Side-chain replacements in a minibinder against a protein-glutamate methylesterase

The chosen site on this protein-glutamate methylesterase from Hyphomicrobiales mixes nonpolar side chains with loops that expose polar backbone groups. A binder has to cover the former without leaving the latter buried and short of hydrogen-bond partners. All complex structures described here were predicted, and effects on binding were computed from them rather than measured.

Target sequence: MIGSSTGGPQALNEVIAQLGRVIDQVPVLITQHMPPTFTTILAEHLSRASGRTVREAQDGEPVVAGRVYVAPGAIHMQVARRDGNPVIVLRDGPLVNFCKPAVDPLLSTAAQVWGGATLCVILTGMGSDGAKGAAELVAAGGSVIAQDEASSVVWGMPGAVAQAGLCSAILPLGQIAQKVTRIFSGERS

Starting design, a 63-residue minibinder with four helices: SLAEDVIRSGSEEAYVLYLRHNAAFVIEEGKTREQVRAFFEANSNSRNPKARRAIRRVAEELR

Computed backbone of the complex, before any changes:
């Protein structure tokens, strides 16, 4: 899972451009704090950058390797198991952490669906959205990577998870895709 | 398009546009201008000068 806000579209583009082999092996779920229509165009940009299928998520669709799911603007993207299979759940509700979509609902539900078989990347953004869900994900055995301060446009969201002691790595933006690739190609920690 | 400019650019103006559109959405969802301004001001100490100026400009517009 990847969460971001201010500066996030550019950070996402840099990371996703290098993740094609990872996408082939695992589903990728993205929450960027953006309103409707913007999230549609973001998905198109990320698809071009990665050379893979990146689409706004639709409610009830299966979560499968080879696909990237972007939370639509104005609705929260979550995951659940239906008949033992992970699916997208789009849930309207109040703003979470001043945001809709928010990262926390995605991470909390992903921790329930996949437990310790999860990797979360928190990129640049204002506020602390993702910190609560990241704590739940780590408690379930998952791992968190945060963008470092020097490369962040705003070190709010990644700073919150870093300062909470939740991160297995805190990295410059330019090193995150390589780290993720190494995790999924050789050793999951 | 405006959305493409926000997505492609790391300029101060792109950050301003990003913040304005997100602020407008959050206000439509029921937050007050003051609540959004306070959130932006609480997050205005970025080490990136373009971002810092952009956050402060939009926070001031919300007065």
């Amino acid at each position: 899972m990847i969460g971001s806000s201010t500066g996030g579209p550019q950070a996402l583009n840099e990371v996703i451009a290098q993740l094609g082999r990872v996408i082939d092996q695992v589903p990728v779920l993205i929450t960027q704090h953006m309103p409707p229509t913007f999230t549609t165009i973001l998905a198109e940009h990320l698809s071009r950058a990665s050379g893979r299928t990146v689409r706004e998520a639709q409610d009830g669709e299966p979560v499968v390797a080879g696909r990237v799911y972007v939370a639509p603007g104005a609705i929260h993207m979550q995951v659940a198991r239906r008949d033992g299979n992970p699916v997208i759940v789009l849930r309207d509700g109040p703003l979470v952490n001043f945001c809709k979509p928010a990262v926390d609902p995605l991470l909390s539900t992903a921790a329930q669906v996949w437990g310790g078989a999860t990797l979360c990347v928190i990129l640049t953004g204002m506020g602390s959205d993702g910190a609560k869900g990241a704590a739940e994900l780590v408690a379930a055995g998952g791992s968190v990577i945060a963008q470092d301060e020097a490369s962040s446009v705003v070190w709010g969201m990644p700073g919150a998870v870093a300062q909470a002691g939740l991160c297995s790595a805190i990295l410059p933006l330019g090193q995150i895709a390589q780290k993720v690739t190494r995790i999924f190609s050789g050793e999951r920690s | 398009s405006l959305a493409e400019d926000v997505i492609r650019s790391g300029s101060e103006e792109a950050y301003v546009l990003y913040l304005r559109h997100n602020a407008a959405f959050v206000i439509e969802e029921g937050k007050t201008r003051e609540q959004v301004r306070a959130f932006f001001e609480a997050n205005s100490n970025s080490r990136n000068p373009k971002a810092r100026r952009a956050i402060r400009r939009v926070a001031e517009e919300l007065r």

Each mutant was made from the best design so far and compared with it. Replacements always refer to binder residues.

The first mutant, Ile7→Gln + Phe40→Leu, gave a large predicted loss and could not be placed reliably on the target. Ile7, in helix 1, had lain among target Pro9, Met34, Ile41, Leu42 and His45, while Phe40, in helix 3, had touched target Met126. A polar amide probably suited the largely nonpolar surroundings of position 7 poorly, although this mutant did not separate the two effects.

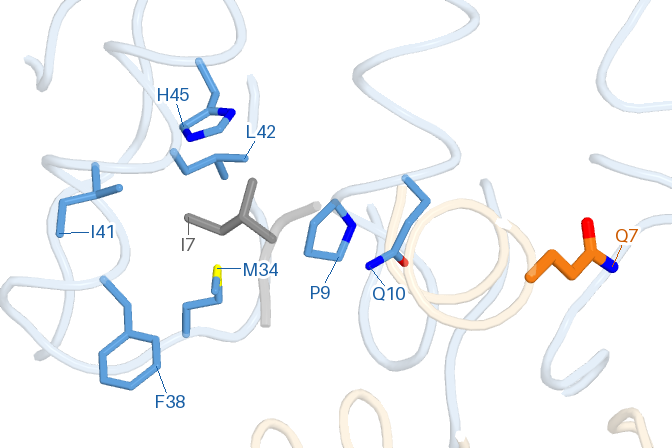
Ile7→Gln overlaid on the earlier pose near target Pro9, Met34, Ile41 and Leu42, with the old side chain gray, the new one orange and target residues blue. Dashes in these pictures mark polar contacts in a single prediction; the text goes by what most predictions agree on, which may be fewer bonds.

With Ala3→Trp + Val6→Phe, predicted binding was weaker. Both helix 1 residues had contacted target Phe38. Trp3 still did, but Phe6 kept only its backbone hydrogen bond to target Gln10. Binder Ile7 also lost target Met34, and binder Asn22 lost its bond to the backbone of target His33, suggesting that the added bulk disturbed the fit nearby.

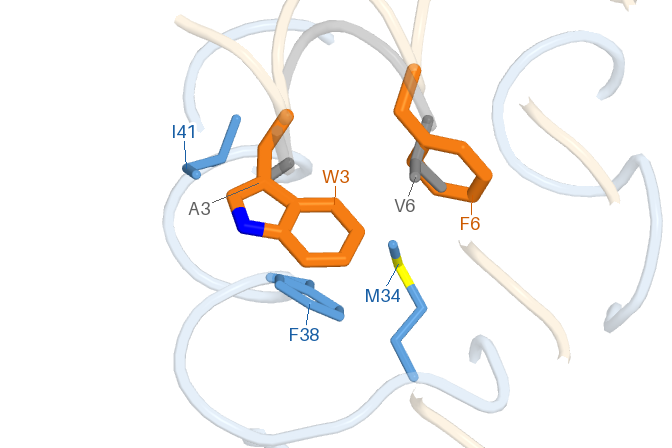
Ala3→Trp and Val6→Phe with target Met34, Phe38 and Ile41.

Tyr18→His + Asn22→Ser made predicted binding much weaker, and no dependable binding mode emerged. From helix 2, Tyr18 had hydrogen-bonded to target Ser5, Thr6, Gln32 and His33 while resting against Met34, and Asn22 had bonded to the His33 backbone. The shorter replacements presumably could not reach the same partners.

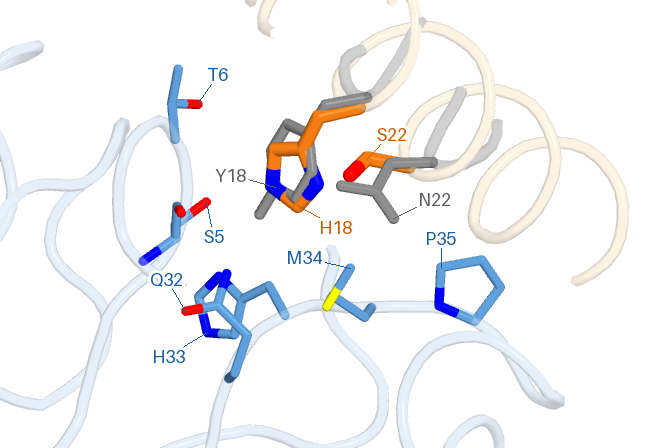
Tyr18→His and Asn22→Ser overlaid on the earlier pose near target Ser5, Thr6, Gln32 and His33.

A large predicted loss followed Gln35→Val + Phe39→Leu + Asn48→Ile + Ile55→Tyr. In helix 3, Gln35 had touched target Phe98, and Phe39 had spanned target Phe98, Met126 and Gly127. Asn48, in a loop, had met target Val153, and Ile55, in helix 4, had met target Met126. The mutant's position was too uncertain for its contacts to identify a cause.

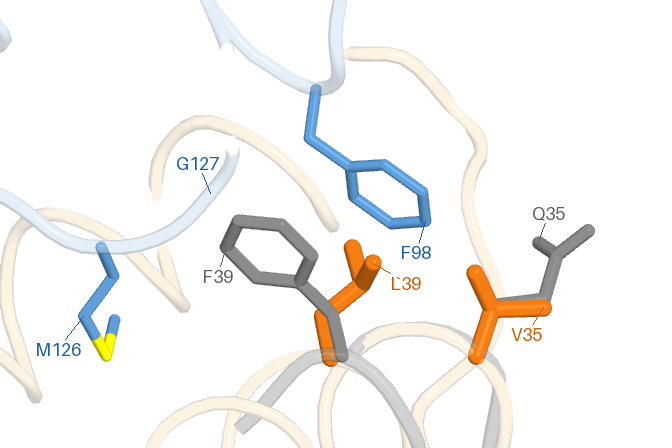
Gln35→Val and Phe39→Leu overlaid on the earlier pose near target Phe98, Met126 and Gly127.

For Lys31→Glu + Phe39→Trp + Phe40→Trp + Ile55→Thr, predicted binding was also much weaker, again without a trustworthy placement. Lys31 had extended from a loop across target Leu95 and Phe98, and the other three residues had surrounded target Met126. Adjacent tryptophans may have crowded that methionine, but the charge reversal or the smaller, more polar threonine could also have contributed.

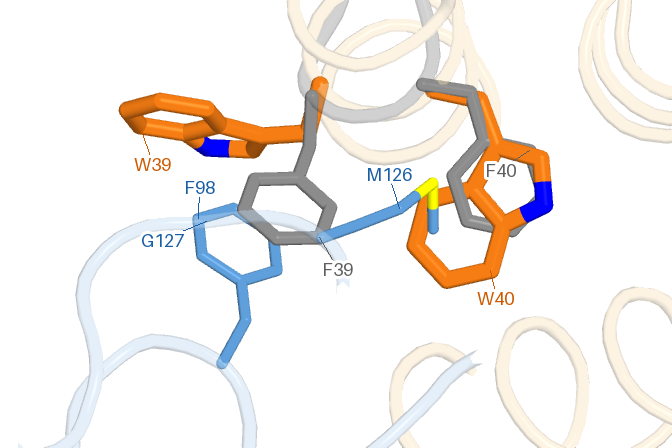
Phe39→Trp and Phe40→Trp overlaid on the earlier pose near target Phe98, Met126 and Gly127.

Glu4→Asp + Val26→Met + Phe39→Tyr produced a predicted gain, and all three replacements were carried forward. In helix 1, Glu4 had only grazed target Ile41 and His45, whereas Asp4 hydrogen-bonded to His45. Met26, in helix 2, kept the valine's contact with target Phe98. Tyr39 preserved the ring's contacts and added a hydrogen bond to the backbone of target Met126. A hydroxyl that pairs with exposed backbone plausibly helped, but its share was not isolated.

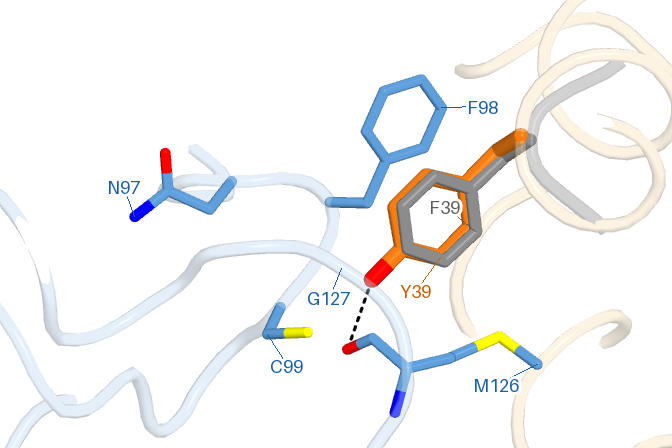
Phe39→Tyr with target Phe98, Met126 and Gly127.

Asp4→Gly + Phe40→Leu left predicted binding about the same and was not adopted. Gly4 lacked the bond to target His45 and merely brushed Ile41, while Leu40 still touched target Met126. Neither that bond nor the ring at position 40 appeared essential, which pointed to Gln7 as the likelier cause of the first mutant's loss.

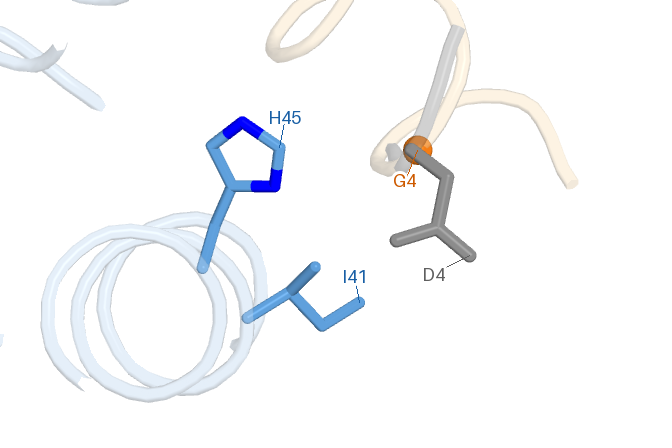
Asp4→Gly with target Ile41 and His45.

Predicted binding was stronger with Tyr15→Leu + Asn22→Met, and this mutant became the best design so far. Leu15, in helix 2, maintained the contact with target Val153. At position 22, the backbone hydrogen bond gave way to a flexible, nonpolar side chain lying against target His33 and Met34. Binder Tyr18 lost its bonds to target Gln32 and the backbone of Ser5 and Thr6. Better nonpolar contact may have outweighed these losses, though either replacement could have been responsible.

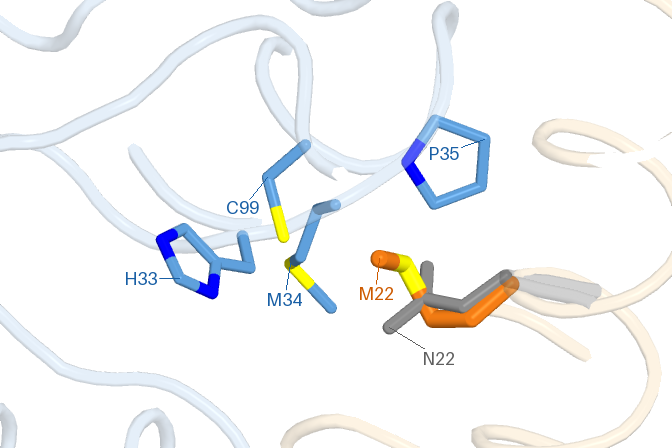
Asn22→Met with target His33, Met34 and Pro35.

Met22→Ile + Ile55→Tyr led to a large predicted loss, leaving the binder's orientation unresolved. Isoleucine branches close to the backbone and may not have followed methionine's path along target His33 and Met34. Alternatively, Tyr55 may have been too bulky beside target Met126, since it had also appeared in an earlier mutant with a large predicted loss.

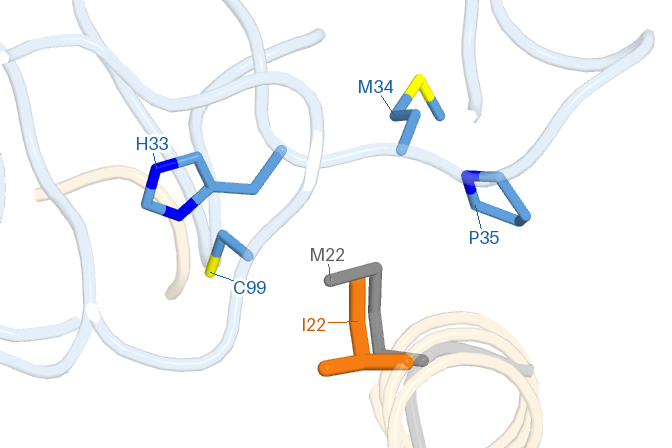
Met22→Ile overlaid on the earlier pose near target His33, Met34 and Pro35.

Tyr18→Leu + Tyr39→Trp weakened predicted binding. Leu18 touched target Met34 and Phe38, but left Ser5 and Thr6 and could not form the tyrosine's hydrogen bonds to Ser5 and His33. Trp39 kept target Phe98 and Met126 but lost Gly127. Binder Leu15 and Met22 also lost their target contacts, consistent with a shift of helix 2.

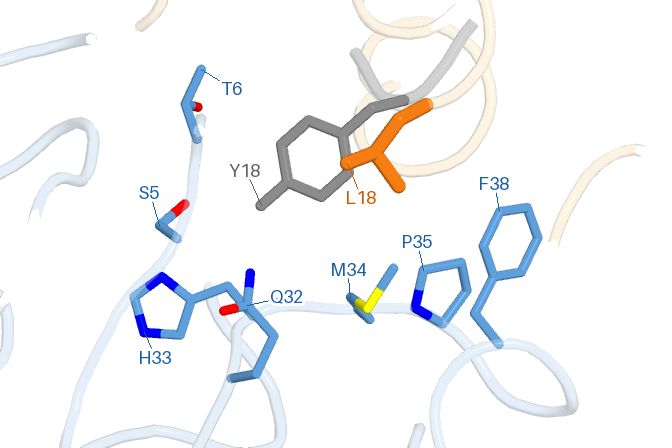
Tyr18→Leu with target Ser5, Thr6, His33, Met34 and Phe38.

The mutant Arg8→Lys + Phe25→Tyr + Val36→Tyr + Ser46→Leu showed a large predicted loss. Lys8, in helix 1, reached target His45, where the arginine had only skimmed Gln10. Tyr25, in helix 2, kept target Pro36 and Ala74 but exchanged Lys100 for Pro35. Tyr36, in helix 3, turned a marginal contact with target Phe98 into a closer one with a backbone hydrogen bond. Leu46, in a loop, touched target Val154 but gave up the serine's bond to the Val153 backbone, to which binder Asn48 now bonded. These exchanges did not explain the size of the loss.

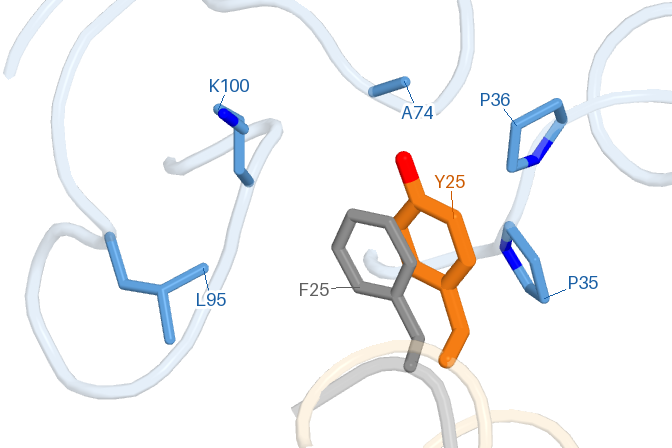
Phe25→Tyr with target Pro35, Pro36, Ala74 and Lys100.

Predicted binding became much weaker with Met22→Ser + Phe25→Leu + Val36→Ala + Ile55→Gln. Ser22 and Ala36 made no lasting contact, and Leu25 left target Pro36 and Ala74 and hardly reached Lys100. Gln55 still met target Met126. Binder Tyr18 regained some hydrogen bonds, but these apparently could not make up for the nonpolar surface removed from helix 2.

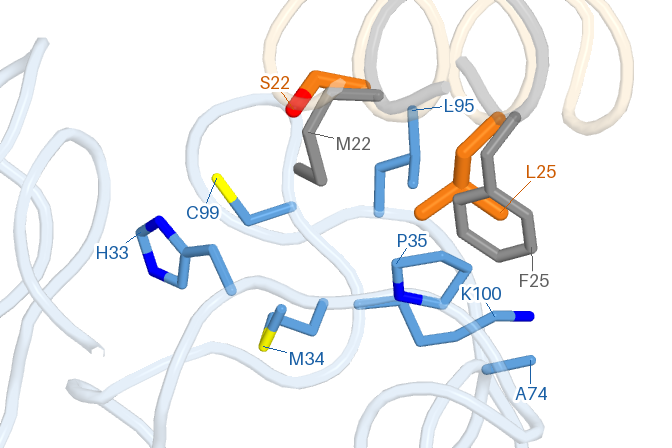
Met22→Ser and Phe25→Leu with target His33, Met34, Ala74 and Lys100.

Tyr18→Leu + Glu29→Asp resulted in a large predicted loss. Asp29, in helix 2, retained both the salt bridge to target Lys100 and the contact with Leu95. Leu18 again lost the tyrosine's hydrogen bonds, binder Met22 again left target His33 and Met34, and binder Phe25 lost target Pro36. The repeated pattern implicated position 18, although the shorter acid may have added to the loss.

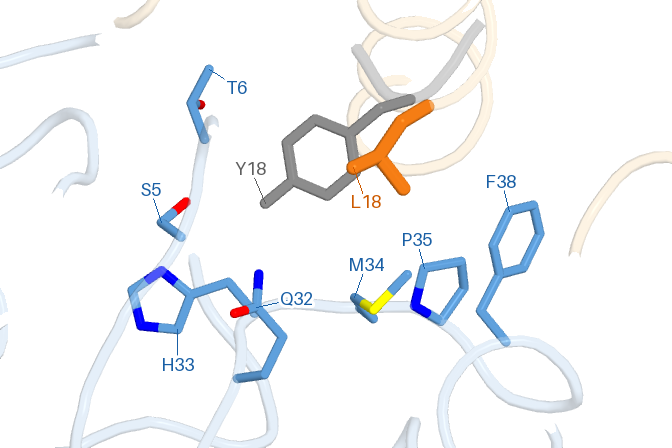
Tyr18→Leu with target Ser5, Gln32, His33, Met34 and Phe38.

With Ile7→Val + Met26→Glu, the outcome was a predicted loss. Val7 kept target Ile41, Leu42 and His45 and the backbone bond to Gln10, but no longer reached Pro9 or Met34. Glu26 still touched target Phe98, placing a charge beside an aromatic ring. Either an underfilled pocket or the cost of shielding that charge from water could have explained the result.

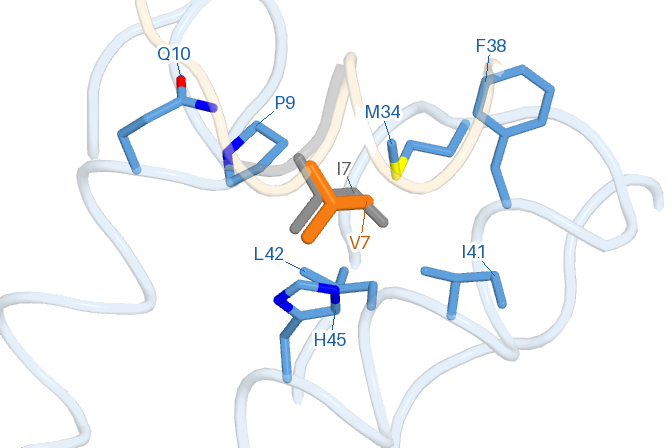
Ile7→Val with target Pro9, Met34, Ile41, Leu42 and His45.

Ala3→Ile + His21→Phe + Ala51→Tyr gave weaker predicted binding. Ile3 added target Thr37 to the alanine's contacts with Phe38 and Ile41, and Phe21, in helix 2, remained against target Phe38. In helix 4, Ala51 had touched only target Val153, whereas Tyr51 also reached Thr6 and Gly7 and hydrogen-bonded to Gln10. Meanwhile, binder Ser9 lost its backbone bond to target Gln10, binder Leu15 lost target Val153, and binder Ile7 lost target Met34. The large ring may have made its contacts by displacing others.

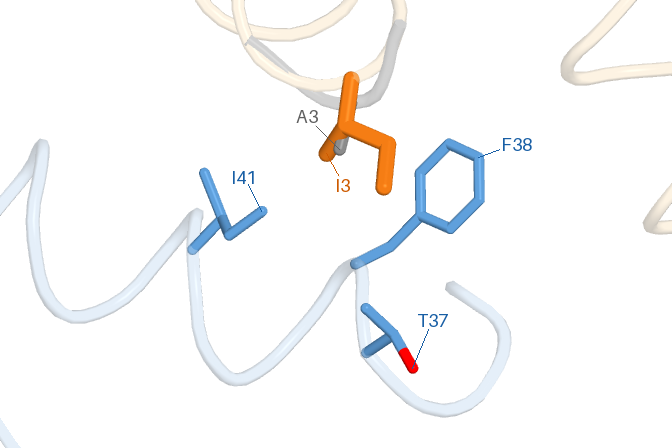
Ala3→Ile with target Thr37, Phe38 and Ile41.

Ala3→Ile + Arg8→Glu + His21→Phe + Asn43→Tyr gave stronger predicted binding, and all four replacements were kept. Ile3 and Phe21 preserved their predecessors' contacts around target Phe38, and Glu8 reached target His45. In helix 3, Tyr43 retained the asparagine's contact with target Met126 and its bond to the Gly127 backbone, and now also lay against Gly127, Val154 and Gly156. Glycines leave room for a flat ring, which probably suited the tyrosine, although Glu8 may have shared in the gain. Binder Ile7 again lost target Met34. Because Ile3 and Phe21 occurred in both this mutant and the preceding one, Tyr51 was the likeliest source of the preceding loss.

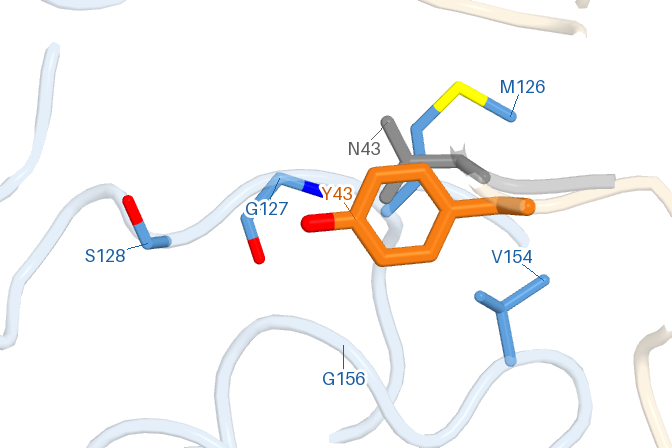
Asn43→Tyr with target Met126, Gly127, Val154 and Gly156.

This mutant was the best design overall, with a confidently modelled interface and much stronger predicted binding than the starting design. It carried Ala3→Ile + Glu4→Asp + Arg8→Glu + Tyr15→Leu + His21→Phe + Asn22→Met + Val26→Met + Phe39→Tyr + Asn43→Tyr.

Final sequence: SLIDDVIESGSEEALVLYLRFMAAFMIEEGKTREQVRAYFEAYSNSRNPKARRAIRRVAEELR

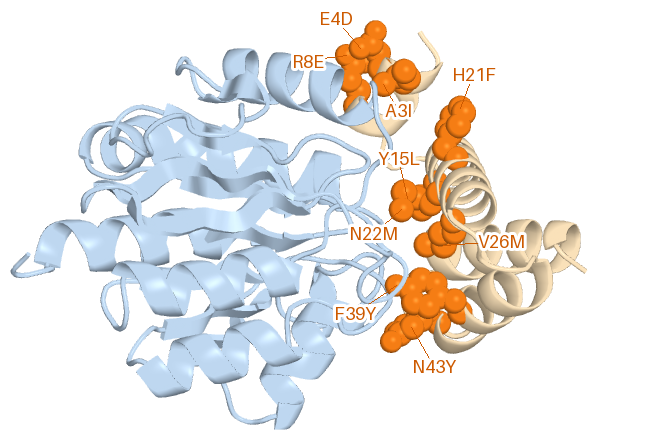
The whole final complex, with the target pale blue, the binder pale orange and side chains that differ from the start as orange spheres.

Overall, the predictions favored nonpolar side chains of fitting size, together with tyrosines able to bond to the target's loop backbone. In binder helix 1, they favored isoleucine at position 7, among target Pro9, Ile41 and Leu42. In helix 2, they favored Tyr18 bonded to target Ser5 and His33, a flexible Met22 against target His33 and Met34, and Phe25 across target Pro36, Ala74 and Lys100, with Glu29 forming a salt bridge to that lysine. In helix 3, they favored Tyr39 and Tyr43 along target Met126 and Gly127. Positions 4 and 40 appeared more tolerant.

The predictions disfavored mutants with a polar or smaller residue at position 7, leucine or histidine at 18, serine or isoleucine at 22, tryptophan at 39, or large rings at 3 and 6 together, at 51 or at 55. Every replacement was made alongside others, so these preferences remained inferences. Added contacts were no guarantee of a predicted gain, particularly when neighboring residues lost theirs.